User: The target is a type II toxin-antitoxin system RelE/ParE family toxin from Alkalimonas.

Target sequence: MQLQFTRTALRCLQDIESWQAAFKGPEAAAVWVDDYLQQSVQAILAAPDRYRFNALLADYGLMLRERLDQDHRLLYRQQGDQIFVLLVLHCKQDLVRALYRHQLMRG

Starting nanobody, numbered sequentially: QVQLVESGGGLVQAGGSLRLSCAASGFTSSSARMAWYRQAPGKEREWVAAIRWDGGYTKYADSVKGRFTISRDNAKNTVYLQMNSLKPEDTAVYYCYVFYYSRYWGQGTQVTVSA

The predicted pose of the binder on its target:
């Protein structure tokens, strides 16, 4: 079982890191992002089918699983023995707008 | 398994330059974050610069902006830190850092800048 971040997901993480760096500095922001990724990757790889599909995205024809914490949501799909993380967003961000911005709506 | 080998450290006079290299193996994913950290005697390890594998996006600590440049050679899976206009306060052990599902650290290379 392998896990990869798409280019879009990596951009999302850089945006989150930049947002955090504005008030906690670049070092603390980088540590937070790495901690978040390590925790998220370990949790998903331990049980890739544990997390529910996002219902809103399913209404738009996108079957993406969602891992939530207090502040962020991570959206991924499994394709065979590969896991692709497609988006990482702050929970207050508009999910549909983020999909359009990153061109993930209806290919 | 991920392995990191730093090189390029040494003794240099203030105003001089050094180029650090970190050869990485055990991963080839564009998902890796690569960075340099440093630790001066009696201080906590601090972040210096980072580069995103897939886009060449770079960030620097304020103390090194304009003087240090992080870059990457994807064919060699190697990250570089070009250090110009070195100051005595840049004296530290410099560590290569890779995040690829987990944290990986190099053994460190000493940089000493004499006044």
């Amino acid at each position: 079982m392998q896990l990869q971040f798409t280019r879009t997901a990596l951009r999302c993480l850089q945006d989150i890191e930049s947002w955090q760096a504005a008030f906690k500095g670049p070092e603390a922001a980088a540590v937070w992002v790495d901690d978040y990724l390590q925790q998220s990757v370990q949790a998903i790889l331990a049980a890739p089918d544990r997390y529910r599909f996002n219902a809103l995205l399913a209404d738009y024809g996108l079957m993406l699983r969602e891992r939530l914490d207090q502040d962020h949501r991570l959206l991924y799909r499994q394709q065979g023995d590969q896991i692709f993380v497609l988006l990482v967003l702050h929970c207050k961000q508009d999910l549909v707008r983020a999909l359009y911005r990153h061109q993930l709506m209806r290919g | 398994q991920v392995q990191l080998v730093e090189s390029g450290g040494g003794l240099v006079q203030a105003g001089g330059s050094l180029r650090l290299s970190c050869a990485a193996s055990g991963f080839t994913s564009s998902s890796a974050r690569m960075a340099w950290y440093r630790q001066a005697p009696g201080k906590e390890r601090e972040w210096v610069a980072a580069i995103r594998w897939d886009g060449g996006y770079t960030k620097y600590a304020d103390s090194v902006k304009g003087r240090f440049t992080i870059s990457r050679d994807n064919a060699k899976n190697t990250v570089y830190l070009q250090m110009n206009s070195l100051k005595p306060e840049d004296t530290a052990v410099y560590y290569c850092y890779v995040f690829y599902y987990s944290r990986y650290w190099g053994q460190g290379t000493q940089v000493t800048v004499s006044a």

Reply: All structures here are computed, and every binding effect is predicted from those models rather than measured.

User: What does F99W+S102G+R103Q do in the binder's CDR3?

Reply: It gives a predicted loss. Neither the start nor this variant settles into a reliable pose, so contacts cannot explain it. The start remains the template.

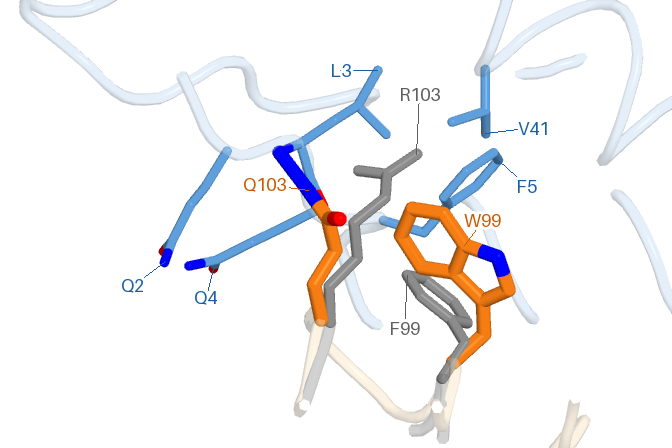
Binder R103Q and F99W near target Q2, L3 and F5, with the old binder overlaid on the new pose (old side chains gray, new orange, target blue). The close-ups each come from a single predicted structure, whose polar contacts are dashed; some don't hold up in repeat predictions, and the text doesn't count them.

User: And R33K, in CDR1?

Reply: The prediction is a loss. Lysine keeps the positive charge, but the pose is still too uncertain to suggest a cause.

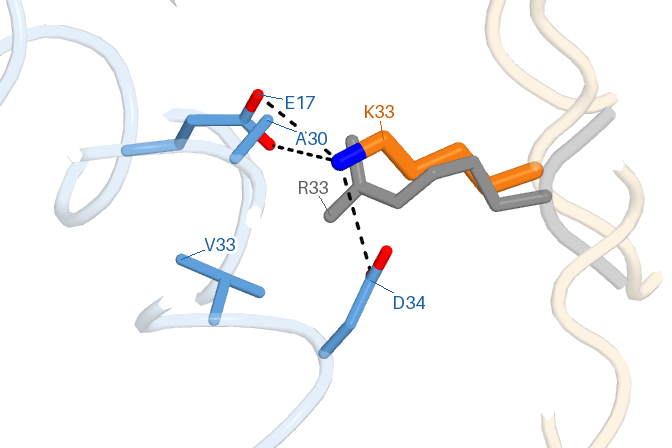
Binder R33K with target E17, A30, V33 and D34.

User: How does R52V in CDR2 fare?

Reply: Predicted binding is essentially unchanged. The valine rests against target Q14, whereas the arginine had no dependable placement, but the template stays.

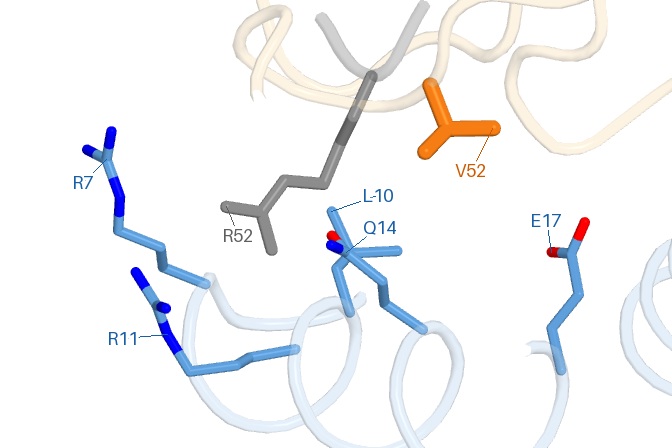
Binder R52V with target L10, R11, Q14 and E17.

User: What about S30N+Y97V?

Reply: This CDR1 and CDR3 pair brings a predicted loss. With the docking unresolved before and after, neither mutation can be singled out.

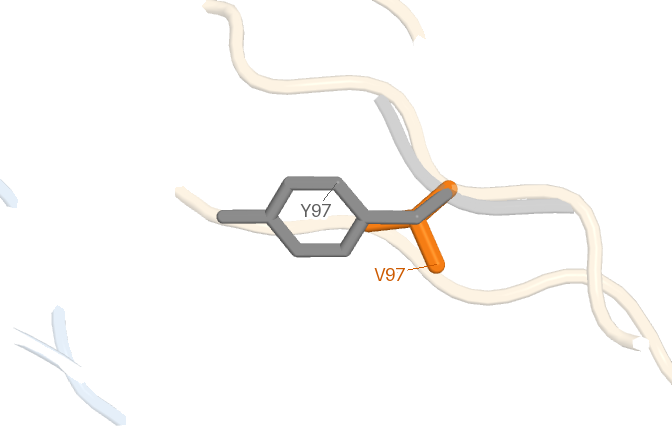
Binder S30N's partner mutation Y97V, with the old binder overlaid on the new pose and no target residue close enough to draw.

User: What happens with D54E+K59R in CDR2?

Reply: A large predicted gain makes this the new template. A pose now emerges, with binder E54 grazing target R7 and R11 and binder R59 lying against target P26. The longer glutamate may bring its negative charge nearer those arginines, though the contacts are light and the two mutations are not separated.

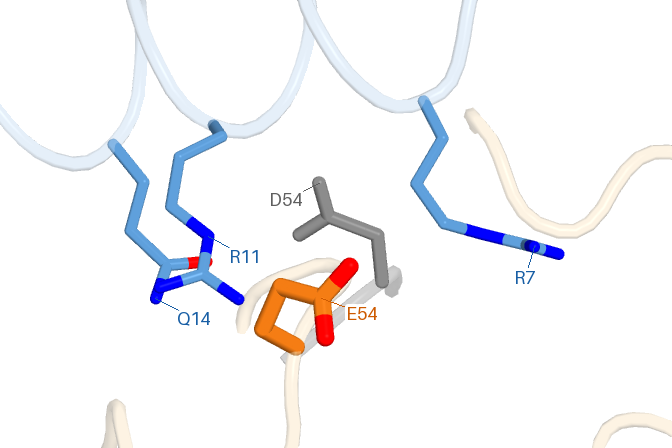
Binder D54E with target R7, R11 and Q14, the old binder overlaid on the new pose.

User: What does R103G do to that template?

Reply: It causes a large predicted loss. Binder R103 forms a salt bridge with target D35 and a hydrogen bond to Q38. Glycine has no side chain to offer, and the pose becomes unreliable, suggesting that this CDR3 arginine is an anchor.

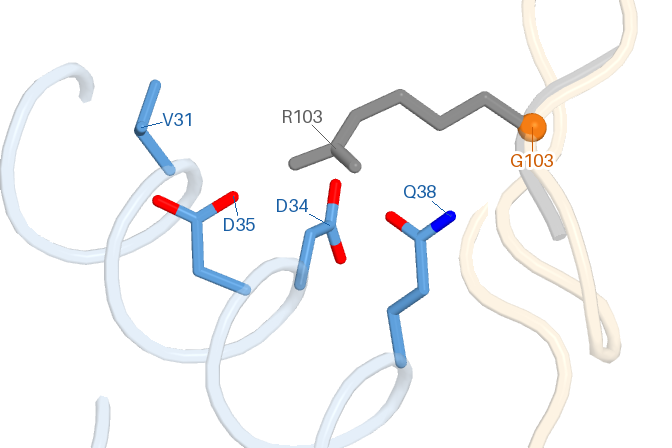
Binder R103G with target D34, D35 and Q38, the variant overlaid on the earlier pose.

User: And S31N+R52W?

Reply: Together they yield a predicted loss. Binder W52 spreads over target L13, Q14, E17 and V33 but gives up the arginine's salt bridge to E17. In CDR1, S31's contact with target L10 gives way to N31 merely brushing F5 and L10, while binder R33 loses its hold on target A30 and V33. Either mutation could be responsible.

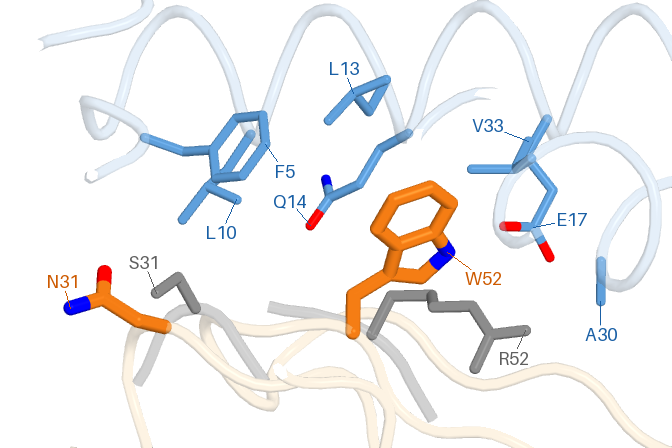
Binder R52W and S31N with target F5, L10, L13, Q14, E17 and V33.

User: How about R52Y alone?

Reply: The predicted loss is large. Tyrosine touches target Q14 and hydrogen-bonds to E17, but the salt bridge goes, as do binder R33's contacts with target A30 and V33. In this pose, a neutral ring seems a poor trade for the charge pair.

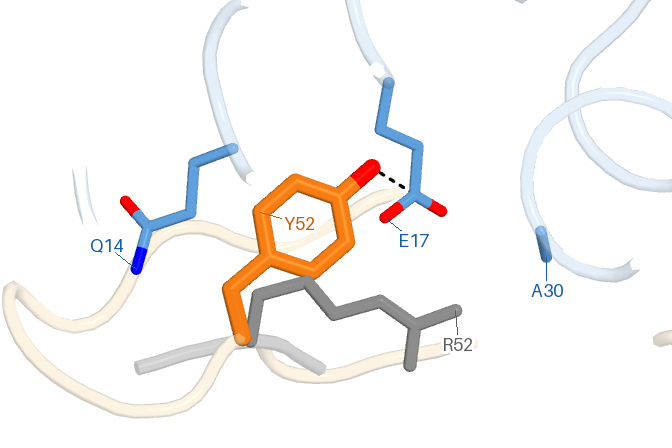
Binder R52Y with target Q14, E17 and A30.

User: What does Y101V do in CDR3?

Reply: It also produces a large predicted loss. Binder Y101 lies against target L3 and V41 and hydrogen-bonds to L3's backbone. Valine keeps only V41, probably because it is too short and lacks a polar group to engage that strand.

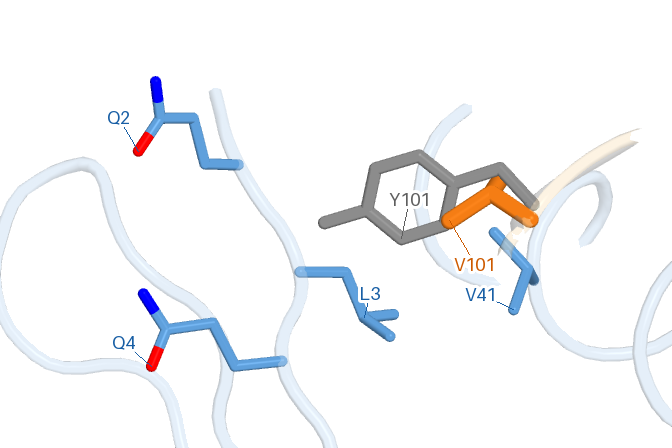
Binder Y101V with target Q2, L3 and V41.

User: What comes of R52W+Y57D+Y101Q?

Reply: The result is a predicted gain, and this becomes the template. The pose shifts. Binder W52 now nestles among target L10, L13, Q14, V33 and L37, a mostly hydrophobic patch suited to its broad ring, and hydrogen-bonds to E17. Binder D57 keeps only Q14 of the tyrosine's contacts with target Q14, E17 and S18. Binder Q101 preserves the bond to target L3's backbone, touches Q2, and bonds to Q42 through its own backbone.

R52W was also part of a predicted loss, so its value may depend on its neighbors. No single mutation can take the credit.

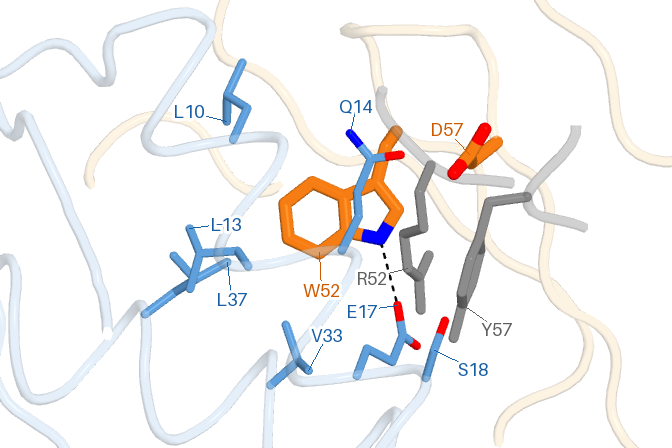
Binder R52W and Y57D with target L10, L13, Q14, E17, V33 and L37.

User: And Q101V from there?

Reply: A large loss is predicted. The pose moves again, and valine touches only target V41, abandoning Q2, L3 and Q42. Tyrosine and glutamine both bond to L3's backbone and both outperform valine, which suggests that reach and hydrogen bonding matter here.

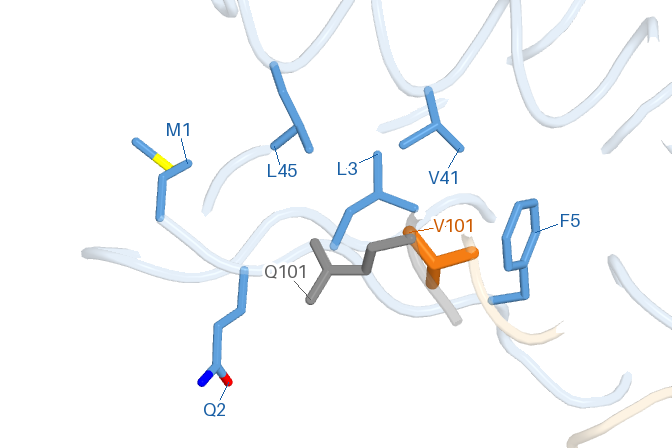
Binder Q101V with target Q2, L3, V41 and L45.

User: How does D57T+F99A compare with the template?

Reply: It shows a predicted loss. Binder T57 hydrogen-bonds to target Q14, which aspartate only touched. However, F99 covered target L37, Q38 and V41, and alanine reaches only Q38. Binder Q101 also loses its bond to target L3. Reduced hydrophobic contact is a plausible cause, but the pair is not separated.

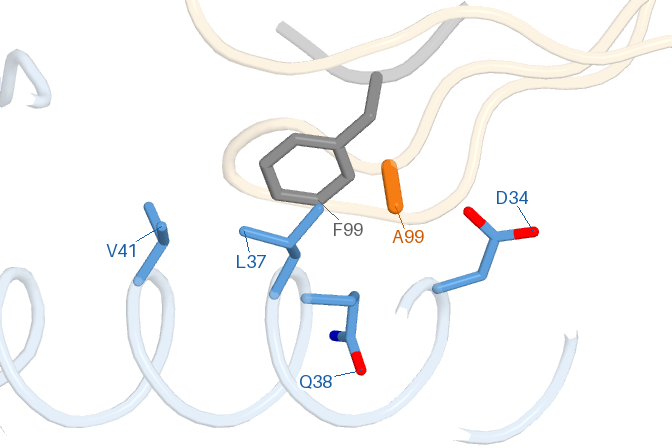
Binder F99A with target D34, L37, Q38 and V41.

User: What about R59L+F99V+Y100S?

Reply: These add up to a predicted loss. Binder L59 sits against target E17 and P26 but cannot reproduce the arginine's salt bridge to E17 or its hydrogen bonds to S18 and the Q14 backbone. Binder V99 keeps target L37 and Q38 but misses V41. Position 100 only swaps a faint contact with target Q2 for one with V41. The changes at 59 and 99 look the likelier causes.

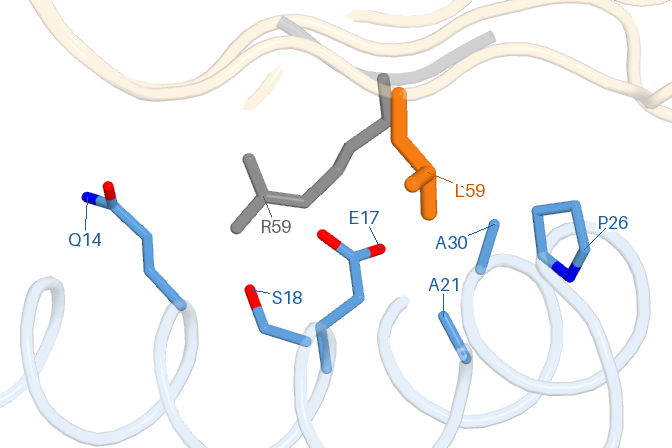
Binder R59L with target Q14, E17, S18 and P26.

User: What does S31A do?

Reply: The prediction is about level, so the template stays. Binder S31 only skims target F5 and L10, and alanine makes no lasting contact, although neighboring A32 now meets target F5. The serine hydroxyl appears dispensable.

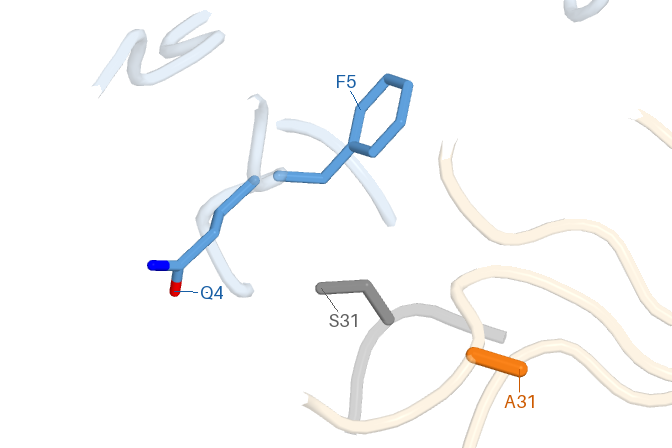
Binder S31A with target Q4 and F5.

User: And R103N?

Reply: That brings a large predicted loss. Asparagine still touches target Q38 but loses the salt bridge to D35 and the hydrogen bonds to Q38 and the D34 backbone. Binder framework residues A61 and D62 also lose contact with target E27 and P26. As with glycine, the missing length and charge are the likely reason.

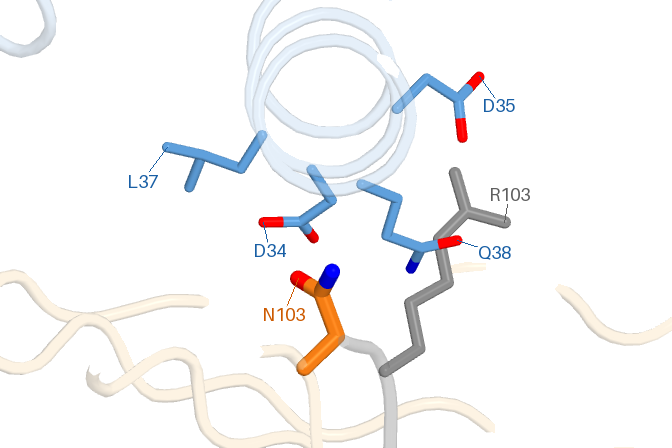
Binder R103N with target D34, D35, L37 and Q38.

User: How does W53N in CDR2 fare?

Reply: It gives a predicted gain and becomes the template. Both tryptophan and asparagine only graze target L10, so the contacts do not explain the difference.

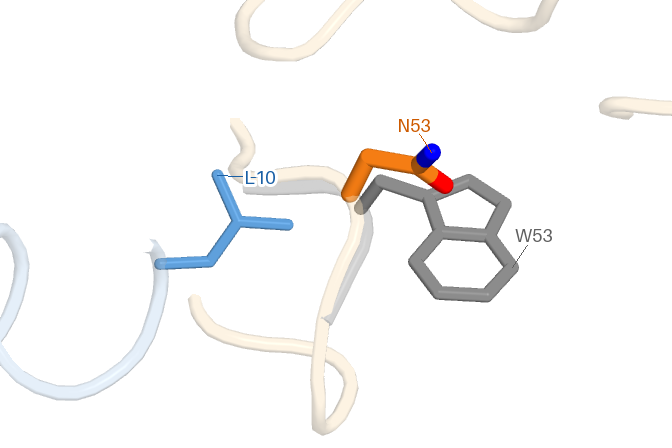
Binder W53N with target L10.

User: Which design is best overall?

Reply: This one, carrying R52W+W53N+D54E+Y57D+K59R+Y101Q. It shows a large predicted gain over the start, with a confidently modelled interface.

Its sequence is: QVQLVESGGGLVQAGGSLRLSCAASGFTSSSARMAWYRQAPGKEREWVAAIWNEGGDTRYADSVKGRFTISRDNAKNTVYLQMNSLKPEDTAVYYCYVFYQSRYWGQGTQVTVSA

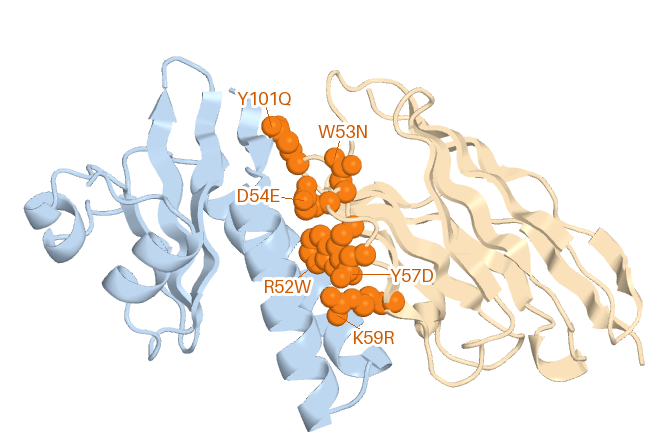
The final complex, with the target pale blue, the binder pale orange and side chains that differ from the start as orange spheres.

User: What does this target want from a binder?

Reply: The predictions favor hydrophobic contact bordered by matching charges and hydrogen bonds. The clearest evidence is in the binder's CDR3. Position 103 favors arginine, long and positive, to pair with target D35. Position 101 favors a side chain that can hydrogen-bond to target L3's backbone, as glutamine and tyrosine do.

Other preferences rest on combined mutations. Binder W52 covers target L10, L13, V33 and L37 in the shifted pose, and F99 covers L37, Q38 and V41. Acidic E54 pairs with target R11, while R59 reaches Q14, E17 and S18. The final model also has binder R33 forming salt bridges with target E17 and D34, and framework Y37 and W47 meeting target D34 and the P26, E27 and A30 patch. At binder 53, asparagine is preferred to tryptophan, for reasons that remain unclear.

The predictions argue against glycine or asparagine at binder 103, valine at 101, and tyrosine at 52 in the earlier pose. More tentatively, they disfavor shrinking F99 or replacing R59 with a nonpolar side chain.